Nanobody variants against a YCII-related protein

The target is a bacterial YCII-related domain-containing protein. Its site is mostly helical, mixing nonpolar side chains with several glutamates.

Target sequence: MQFVVTAYDHTDPEAFNRRLENRQAHLEGIRAMAKEGTFISGGAILNDEGRMVGSTVHVEFENREALDLWLKSDPYVTGRVWNEIDVREIKLVNITT

Starting nanobody, numbered sequentially rather than by an antibody scheme: EVQLVESGGGLVQPGGSLRLSCAASGFDFDKYAMSWVRQAPGKGLEWVATISDDGGKTDYVDSVQGRFTISRDNAKKSLYLQMNSLRAEDTAVYYCARTLYLKKTGTLIVLKRGQGTLVTVSS

Co-folded model of the target and the binder:
């Protein structure tokens, strides 16, 4: 099952520092997921000043429960970076064939 | 095809013991960390325990530490969970899972799981 996860960060004065502090740990998980095909694509959501204020990712999991277990274990969740998290099932277009 | 088949679940009294087994096929079992995850009635999926590919490192959720033992036999492509001192809150469907687990960060990715085996702890 494919999902889009769209998350916006907390907005307190320390939220951006928490994102920076957790970024390498988050990317380590994303890299491992990419090797297994679980991460498909994604990146940071930017505000008008070009500052990272959220994330959007395309992921593939066996089911929603596997995705939820990943989400609650991800450093952006455990490190209180992501506040608002929206998850939707999607069907990605295959353009590279 | 990756297949994971759990067995050994059942009804047990509080303080009792069960041993769960998982037969794995369709992948290089000795190259993956393996986990047990569980789902209590009406609850989300909970991580229980992880064992490294060679069996040298184990990790447990705090609520089962000292009561449960995860083990593997790579020659038999089998994963085990010895559950002792069982409590009512251990009642769940238990799943054998091929996982990525990043111990330093706590990140857990379930790549594949079986159909599960039911453990009921009740008097």
């Amino acid at each position: 099952m494919q999902f889009v996860v769209t998350a916006y960060d907390h907005t307190d004065p320390e939220a951006f520092n928490r994102r920076l502090e957790n970024r390498q740990a988050h990317l380590e998980g994303i890299r491992a997921m990419a090797k297994e095909g679980t991460f498909i694509s994604g990146g940071a959501i930017l505000n008008d000043e070009g500052r990272m204020v959220g994330s959007t990712v395309h992921v593939e999991f066996e089911n929603r429960e596997a995705l939820d277990l990943w989400l609650k274990s991800d450093p952006y969740v455990t490190g209180r970076v992501w506040n608002e998290i929206d998850v939707r099932e999607i069907k990605l277009v295959n353009i590279t064939t | 095809e990756v297949q994971l088949v759990e067995s050994g679940g059942g009804l047990v009294q509080p303080g009792g013991s069960l041993r769960l087994s998982c037969a794995a096929s369709g992948f290089d079992f000795d190259k993956y960390a393996m986990s047990w995850v569980r789902q209590a009635p009406g609850k989300g999926l909970e991580w229980v325990a992880t064992i490294s590919d060679d069996g040298g490192k184990t990790d447990y959720v705090d609520s089962v530490q000292g009561r449960f033992t995860i083990s593997r036999d790579n020659a038999k492509k089998s994963l085990y969970l010895q559950m002792n001192s069982l409590r009512a809150e251990d009642t769940a469907v238990y799943y054998c899972a091929r996982t990525l687990y990043l111990k330093k960060t706590g990140t857990l990715i379930v790549l594949k799981r079986g159909q599960g085996t039911l453990v009921t702890v009740s008097s």

The binder initially touches the site through its CDR3 loop and framework residues Leu45 and Arg113. Each variant is made from, and compared with, the working design, meaning the best so far. All structures and outcomes here are computed predictions about the interface, not measurements.

1. Problem: Does binding get worse or better with Leu102→Gly/Leu108→Gly? Solution: Far worse, most likely. Binder Leu102 rests against target Glu28, and the Leu108 backbone hydrogen-bonds to target Ser73, but the variant has no reliable placement. Glycines may both remove packing and loosen CDR3; their separate effects are unknown.

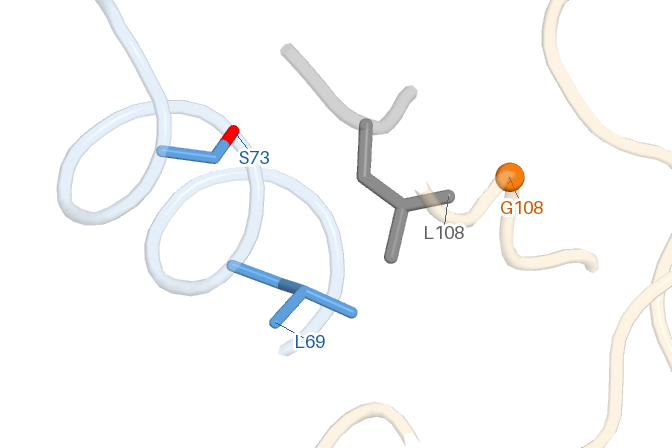
Leu108→Gly laid onto the earlier pose, with the old side chain gray, the new residue orange, and target Leu69 and Ser73 blue. Here and below, any dashes link polar atoms that lie close in one sampled model; the discussion ignores those that don't recur across predictions.

2. Problem: Describe the predicted binding consequence of Val110→Leu. Solution: Improvement. Valine only grazes target Phe61, Ala66 and Leu69, whereas leucine settles against the latter two. Its longer nonpolar reach seems to outweigh losing binder Leu45's contact with target Leu69 and binder Arg113's backbone hydrogen bond to target Glu62. This becomes the working design.

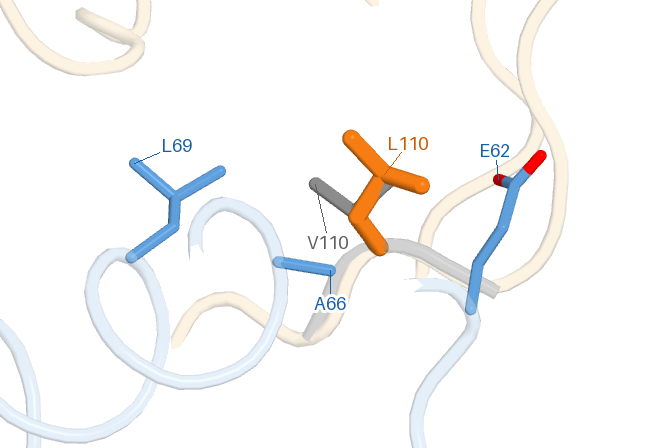
Val110→Leu beside target Glu62, Ala66 and Leu69.

3. Problem: Does Leu102→Thr disrupt association with the target? Solution: Yes, predicted association is severely disrupted. Leucine lies against target Glu28; with threonine, no dependable complex emerges. A short, polar side chain probably covers the glutamate's hydrocarbon stem poorly.

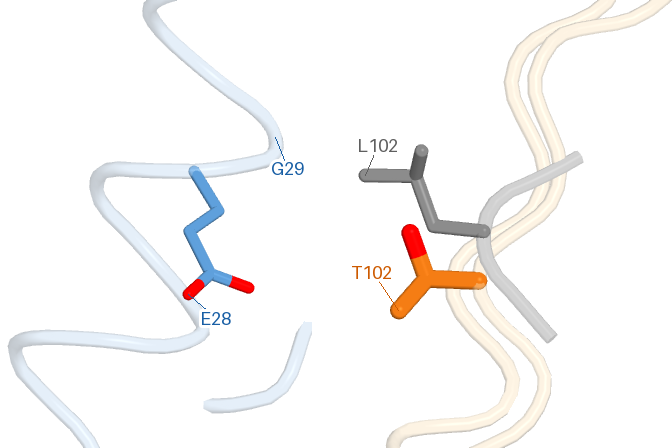
Leu102→Thr beside target Glu28 and Gly29.

4. Problem: Could Leu111→Asn give the binder a tighter hold? Solution: No, a much looser hold is predicted. Leucine leans on target Glu36, while asparagine leaves the binder's position uncertain. The two are similar in size, suggesting that nonpolar character matters here.

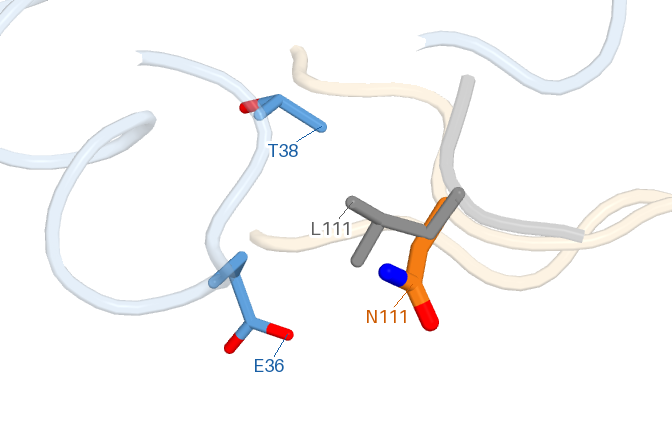
Leu111→Asn laid onto the earlier pose, near target Glu36 and Thr38.

5. Problem: True or false: Thr99→Val/Leu100→Ile would outperform the working design. Solution: True, it is predicted to bind better. Neither residue at binder position 99 steadily touches the target, and Ile100 keeps leucine's contacts with target Ala32 and Glu36. Binder Thr105 gains target Pro75, while binder Leu110 loses target Ala66. The loop may sit more favorably, though neither substitution can be credited alone. Both carry forward.

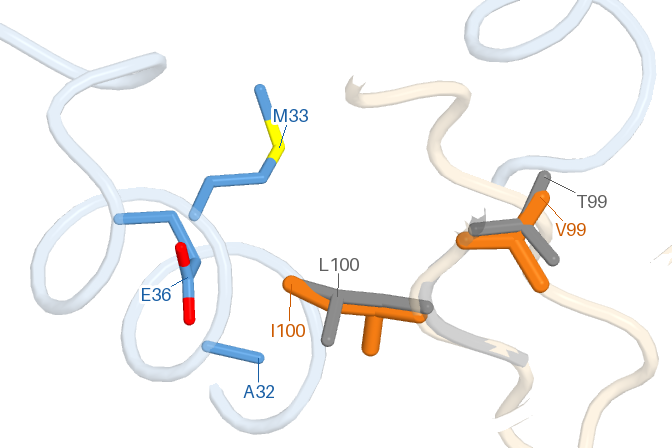
Thr99→Val/Leu100→Ile with target Ala32, Met33 and Glu36.

6. Problem: Is Ile100→Tyr a gain or a loss for binding? Solution: A large predicted loss. Tyrosine keeps isoleucine's contact with target Ala32 but gives up Glu36. Its bulky ring may fit poorly against this helix.

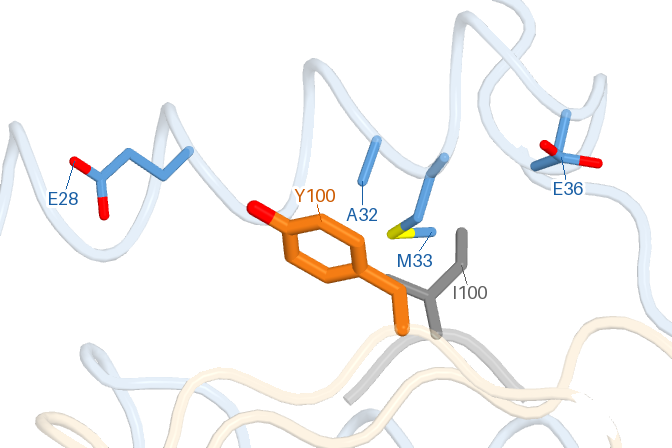
Ile100→Tyr beside target Glu28, Ala32, Met33 and Glu36.

7. Problem: Does binding get worse or better with Ile100→Leu/Thr105→Ala? Solution: Far worse, by prediction. Leucine still meets target Ala32 and Glu36, while alanine retains target Ala25 but loses threonine's contact with Pro75. Altered branching at 100, reduced bulk at 105, or both could be responsible.

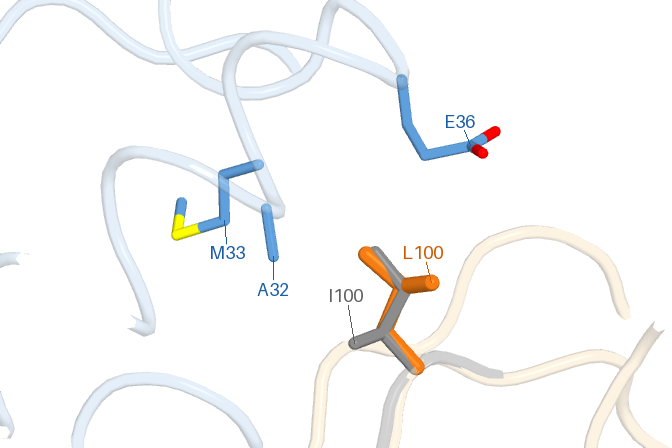
Ile100→Leu beside target Ala32, Met33 and Glu36.

8. Problem: Describe the modelled binding consequence of Leu102→Arg. Solution: Decline. Arginine preserves the packing against target Glu28 and adds a salt bridge to it, but binder Thr105 loses target Ala25. An exposed charge pair may be worth too little to offset disturbed packing nearby.

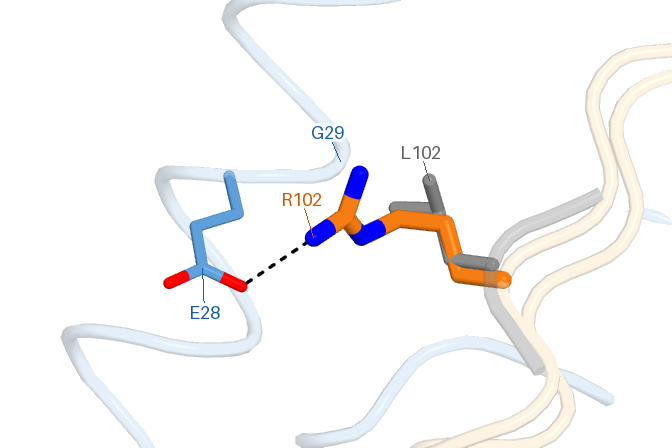
Leu102→Arg beside target Glu28 and Gly29.

9. Problem: Does Leu111→Ile disrupt association? Solution: Yes, association is predicted to weaken. Both isomers touch target Glu36. Binder Lys112 and Arg113 gain salt bridges to target Glu62 and Glu65, respectively, but binder Leu45 loses target Glu65 and binder Thr105 loses target Pro75. Branching nearer the backbone may shift the interface unfavorably.

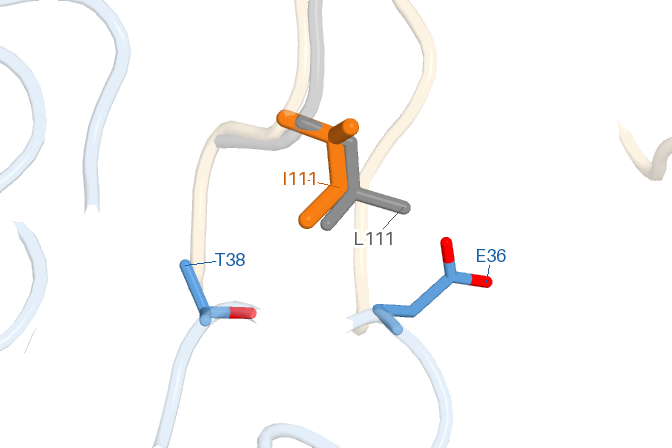
Leu111→Ile beside target Glu36 and Thr38.

10. Problem: Could Leu102→His tighten the binder's hold? Solution: No, the modelled hold is much looser. Leucine's packing on target Glu28 gives way to faint contact with Glu28 and Ala32, and binder Ile100 loses target Glu36. A flat, polar ring seems a poor replacement for an aliphatic chain.

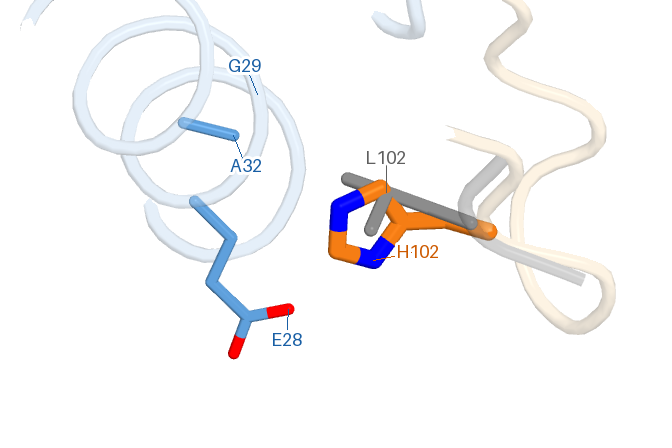
Leu102→His beside target Glu28, Gly29 and Ala32.

11. Problem: True or false: Val99→Ala/Leu108→Ala would outperform the working design. Solution: False, it is expected to underperform badly. In the working design, Leu108 touches target Leu69 alongside its backbone bond to Ser73, while binder Val99 has no stable target partner. The variant cannot be placed reliably. Trimming may cost packing at 108, internal support at 99, or both.

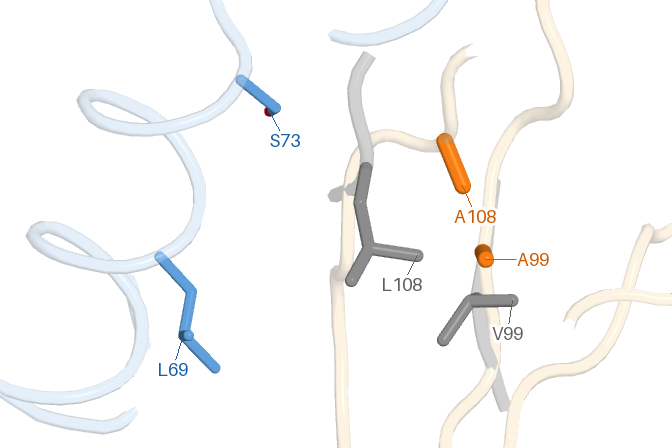
Val99→Ala/Leu108→Ala with target Leu69 and Ser73.

12. Problem: Is Gly106→Thr/Leu108→Phe a gain or a loss for binding? Solution: A heavy loss, as modelled. Binder Gly106 skims target Ser73, and binder Leu108 engages target Leu69 and Ser73; the variant's contacts are uncertain. Threonine could restrict a turn, or phenylalanine could crowd the helix, but the pair cannot be disentangled.

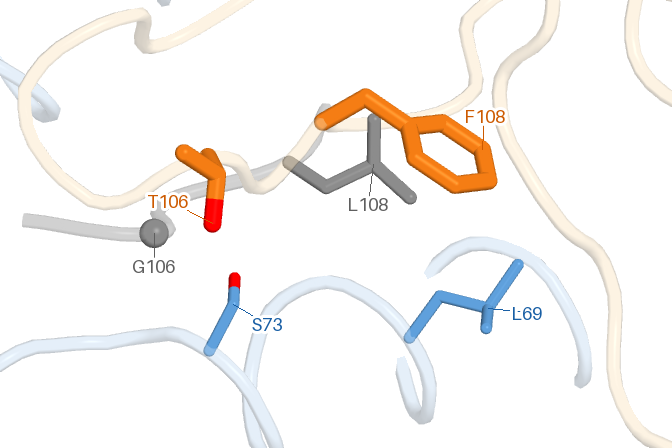
Gly106→Thr/Leu108→Phe with target Leu69 and Ser73.

13. Problem: Does binding get worse or better with Leu110→Asn? Solution: Far worse, the prediction says. Leucine sits against target Leu69, whereas asparagine yields no trustworthy arrangement. Burying a polar amide against this nonpolar neighbor is probably costly.

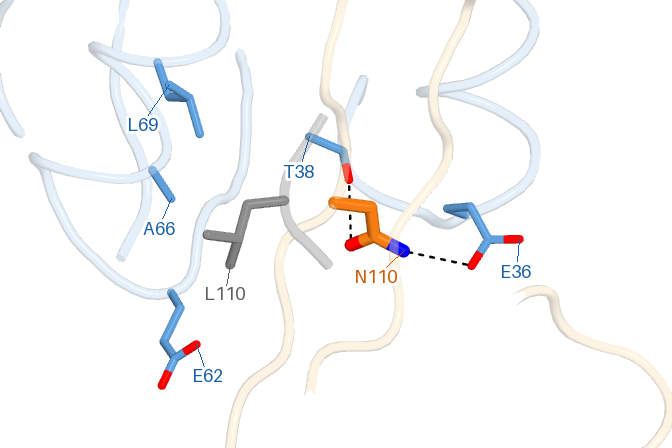
Leu110→Asn with target Glu62, Ala66 and Leu69 among its neighbors.

14. Problem: Briefly describe the predicted binding consequence of Tyr32→Lys/Ile109→Tyr. Solution: Steep decline. Binder Tyr32, in CDR1, only brushes target Glu36, while binder Ile109 nestles against target Met33 and Phe61. The variant finds no convincing pose. Crowding at 109 is plausible, though the lysine may contribute.

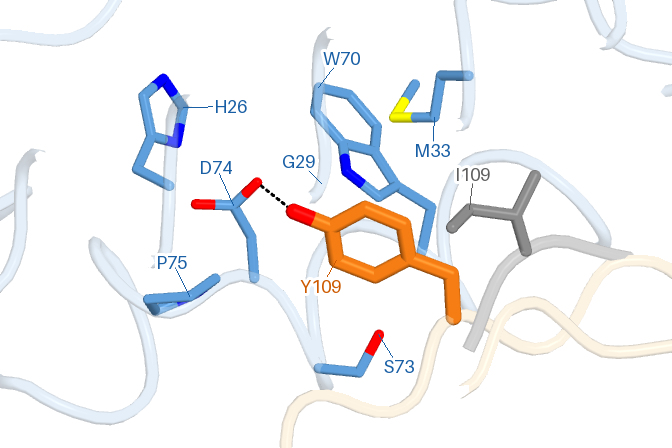
Ile109→Tyr near target Gly29, Met33, Trp70 and Ser73.

15. Problem: Does Ile109→Asn disrupt association? Solution: Yes, severe disruption is predicted. Isoleucine's contacts with target Met33 and Phe61 give way to an unresolved interface. Since asparagine adds no bulk, this patch appears to need nonpolar character.

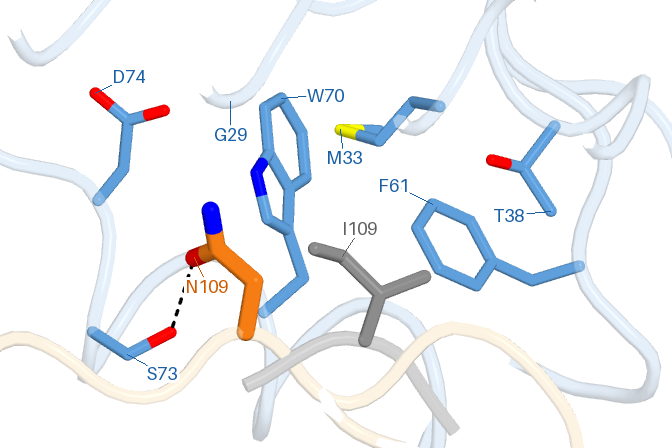
Ile109→Asn near target Met33, Phe61 and Trp70.

16. Problem: Could Leu108→Arg give a tighter hold? Solution: No, a looser hold is expected. The backbone bond to target Ser73 survives, but this position's packing on Leu69 disappears. Binder Val37 and Trp47 now meet that leucine, with Trp47 hydrogen-bonding to its backbone, while binder Thr105 loses target Pro75. The framework contacts apparently fail to compensate for those CDR3 gives up.

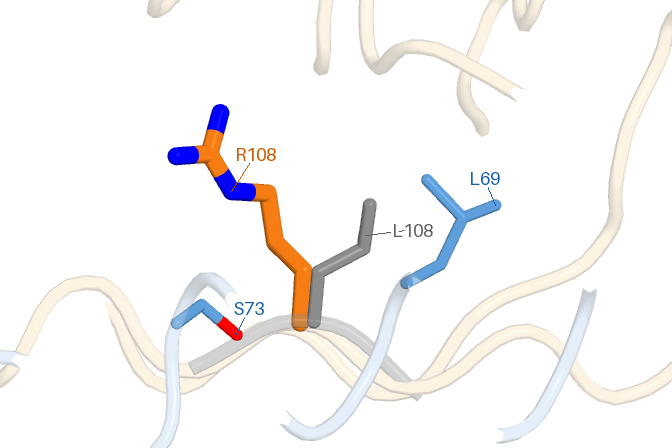
Leu108→Arg beside target Leu69 and Ser73.

17. Problem: True or false: Ile100→Trp/Thr107→Leu would outperform the working design. Solution: False, predicted binding falls far short. Binder Ile100 meets target Ala32 and Glu36, and binder Thr107 lightly touches target Gly29, Trp70, Ser73, Asp74 and Pro75. The variant has no secure placement. Excess bulk at 100 would echo the tyrosine result, but leucine's share is unknown.

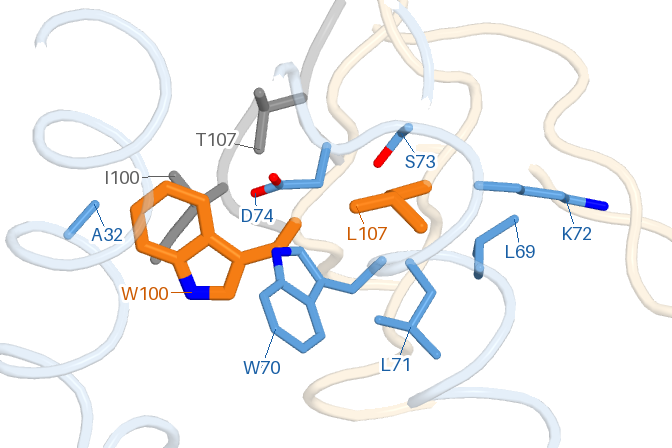
Ile100→Trp/Thr107→Leu laid onto the earlier pose, with target Ala32, Trp70, Ser73 and Asp74.

18. Problem: Is Thr107→Tyr a gain or a loss for binding? Solution: A predicted loss. Where threonine makes only glancing contact, tyrosine presses against target Gly29, Met33, Trp70, Asp74 and Pro75, hydrogen-bonding to Trp70 and Asp74. Binder Thr105 loses target Ala25, but the contacts do not readily explain the decline.

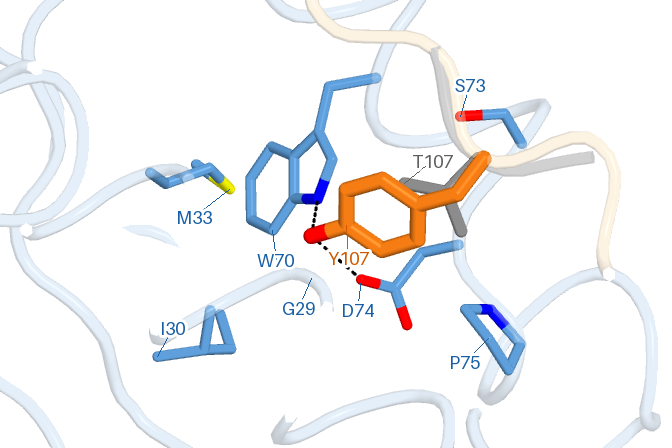
Thr107→Tyr near target Gly29, Met33, Trp70, Asp74 and Pro75.

19. Problem: Does binding get worse or better with Ile109→Val? Solution: Better, by prediction. Valine keeps target Met33 and Phe61 and adds Trp70. Binder Ile100 also reaches target Met33, although binder Thr105 loses target Pro75. A smaller side chain that remains nonpolar may let the loop seat more closely. This substitution is kept.

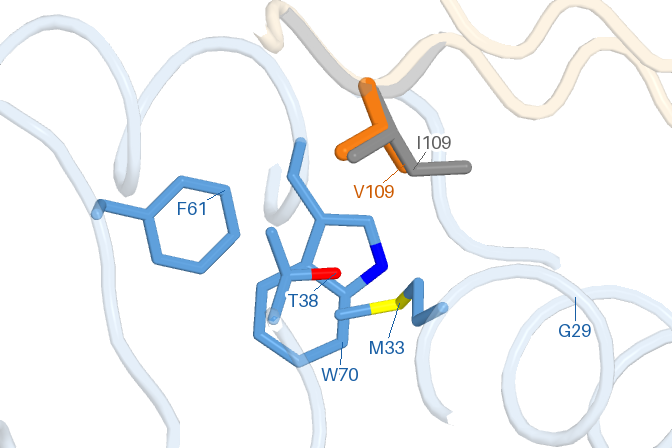
Ile109→Val near target Met33, Phe61 and Trp70.

The best design overall carries Thr99→Val/Leu100→Ile/Ile109→Val/Val110→Leu. It has a confidently modelled interface and is predicted to bind far better than the start.

Final sequence: EVQLVESGGGLVQPGGSLRLSCAASGFDFDKYAMSWVRQAPGKGLEWVATISDDGGKTDYVDSVQGRFTISRDNAKKSLYLQMNSLRAEDTAVYYCARVIYLKKTGTLVLLKRGQGTLVTVSS

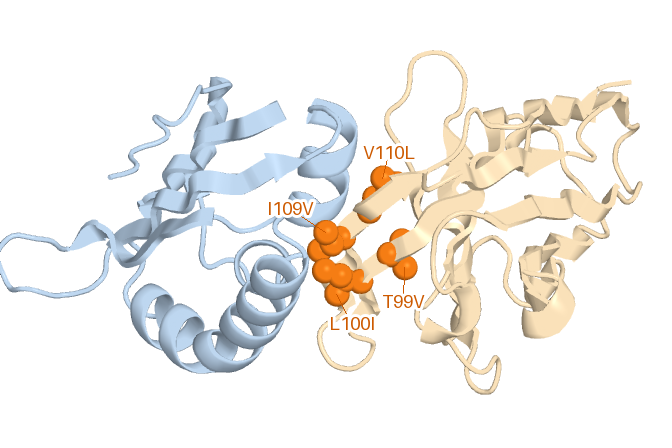
The final complex, with the target pale blue, the binder pale orange, and side chains differing from the start as orange spheres.

Against this target, the predictions favor a CDR3 of closely fitted aliphatic side chains. Binder Val109 suits the patch formed by target Met33, Phe61 and Trp70, and binder Ile100, which arrives together with Val99, covers target Ala32, Met33 and Glu36. Leucine is preferred at binder positions 108 and 110, both against target Leu69, and at 102 and 111, against target Glu28 and Glu36 respectively. Even these glutamates appear to serve as packing surfaces.

Around that core, binder Thr105 rests on target Ala25, and backbone hydrogen bonds join binder Leu108 to target Ser73 and binder Leu45 to target Lys72. Binder Gln39 hydrogen-bonds to target Glu65, and binder Arg113 forms a salt bridge with target Glu62.

The predictions disfavor polar replacements at binder positions 102 and 108 through 111, large rings at 100, tyrosine at 107, and even a change of branching at 111. They favor preserving snug nonpolar packing over trading it for extra salt bridges or hydrogen bonds.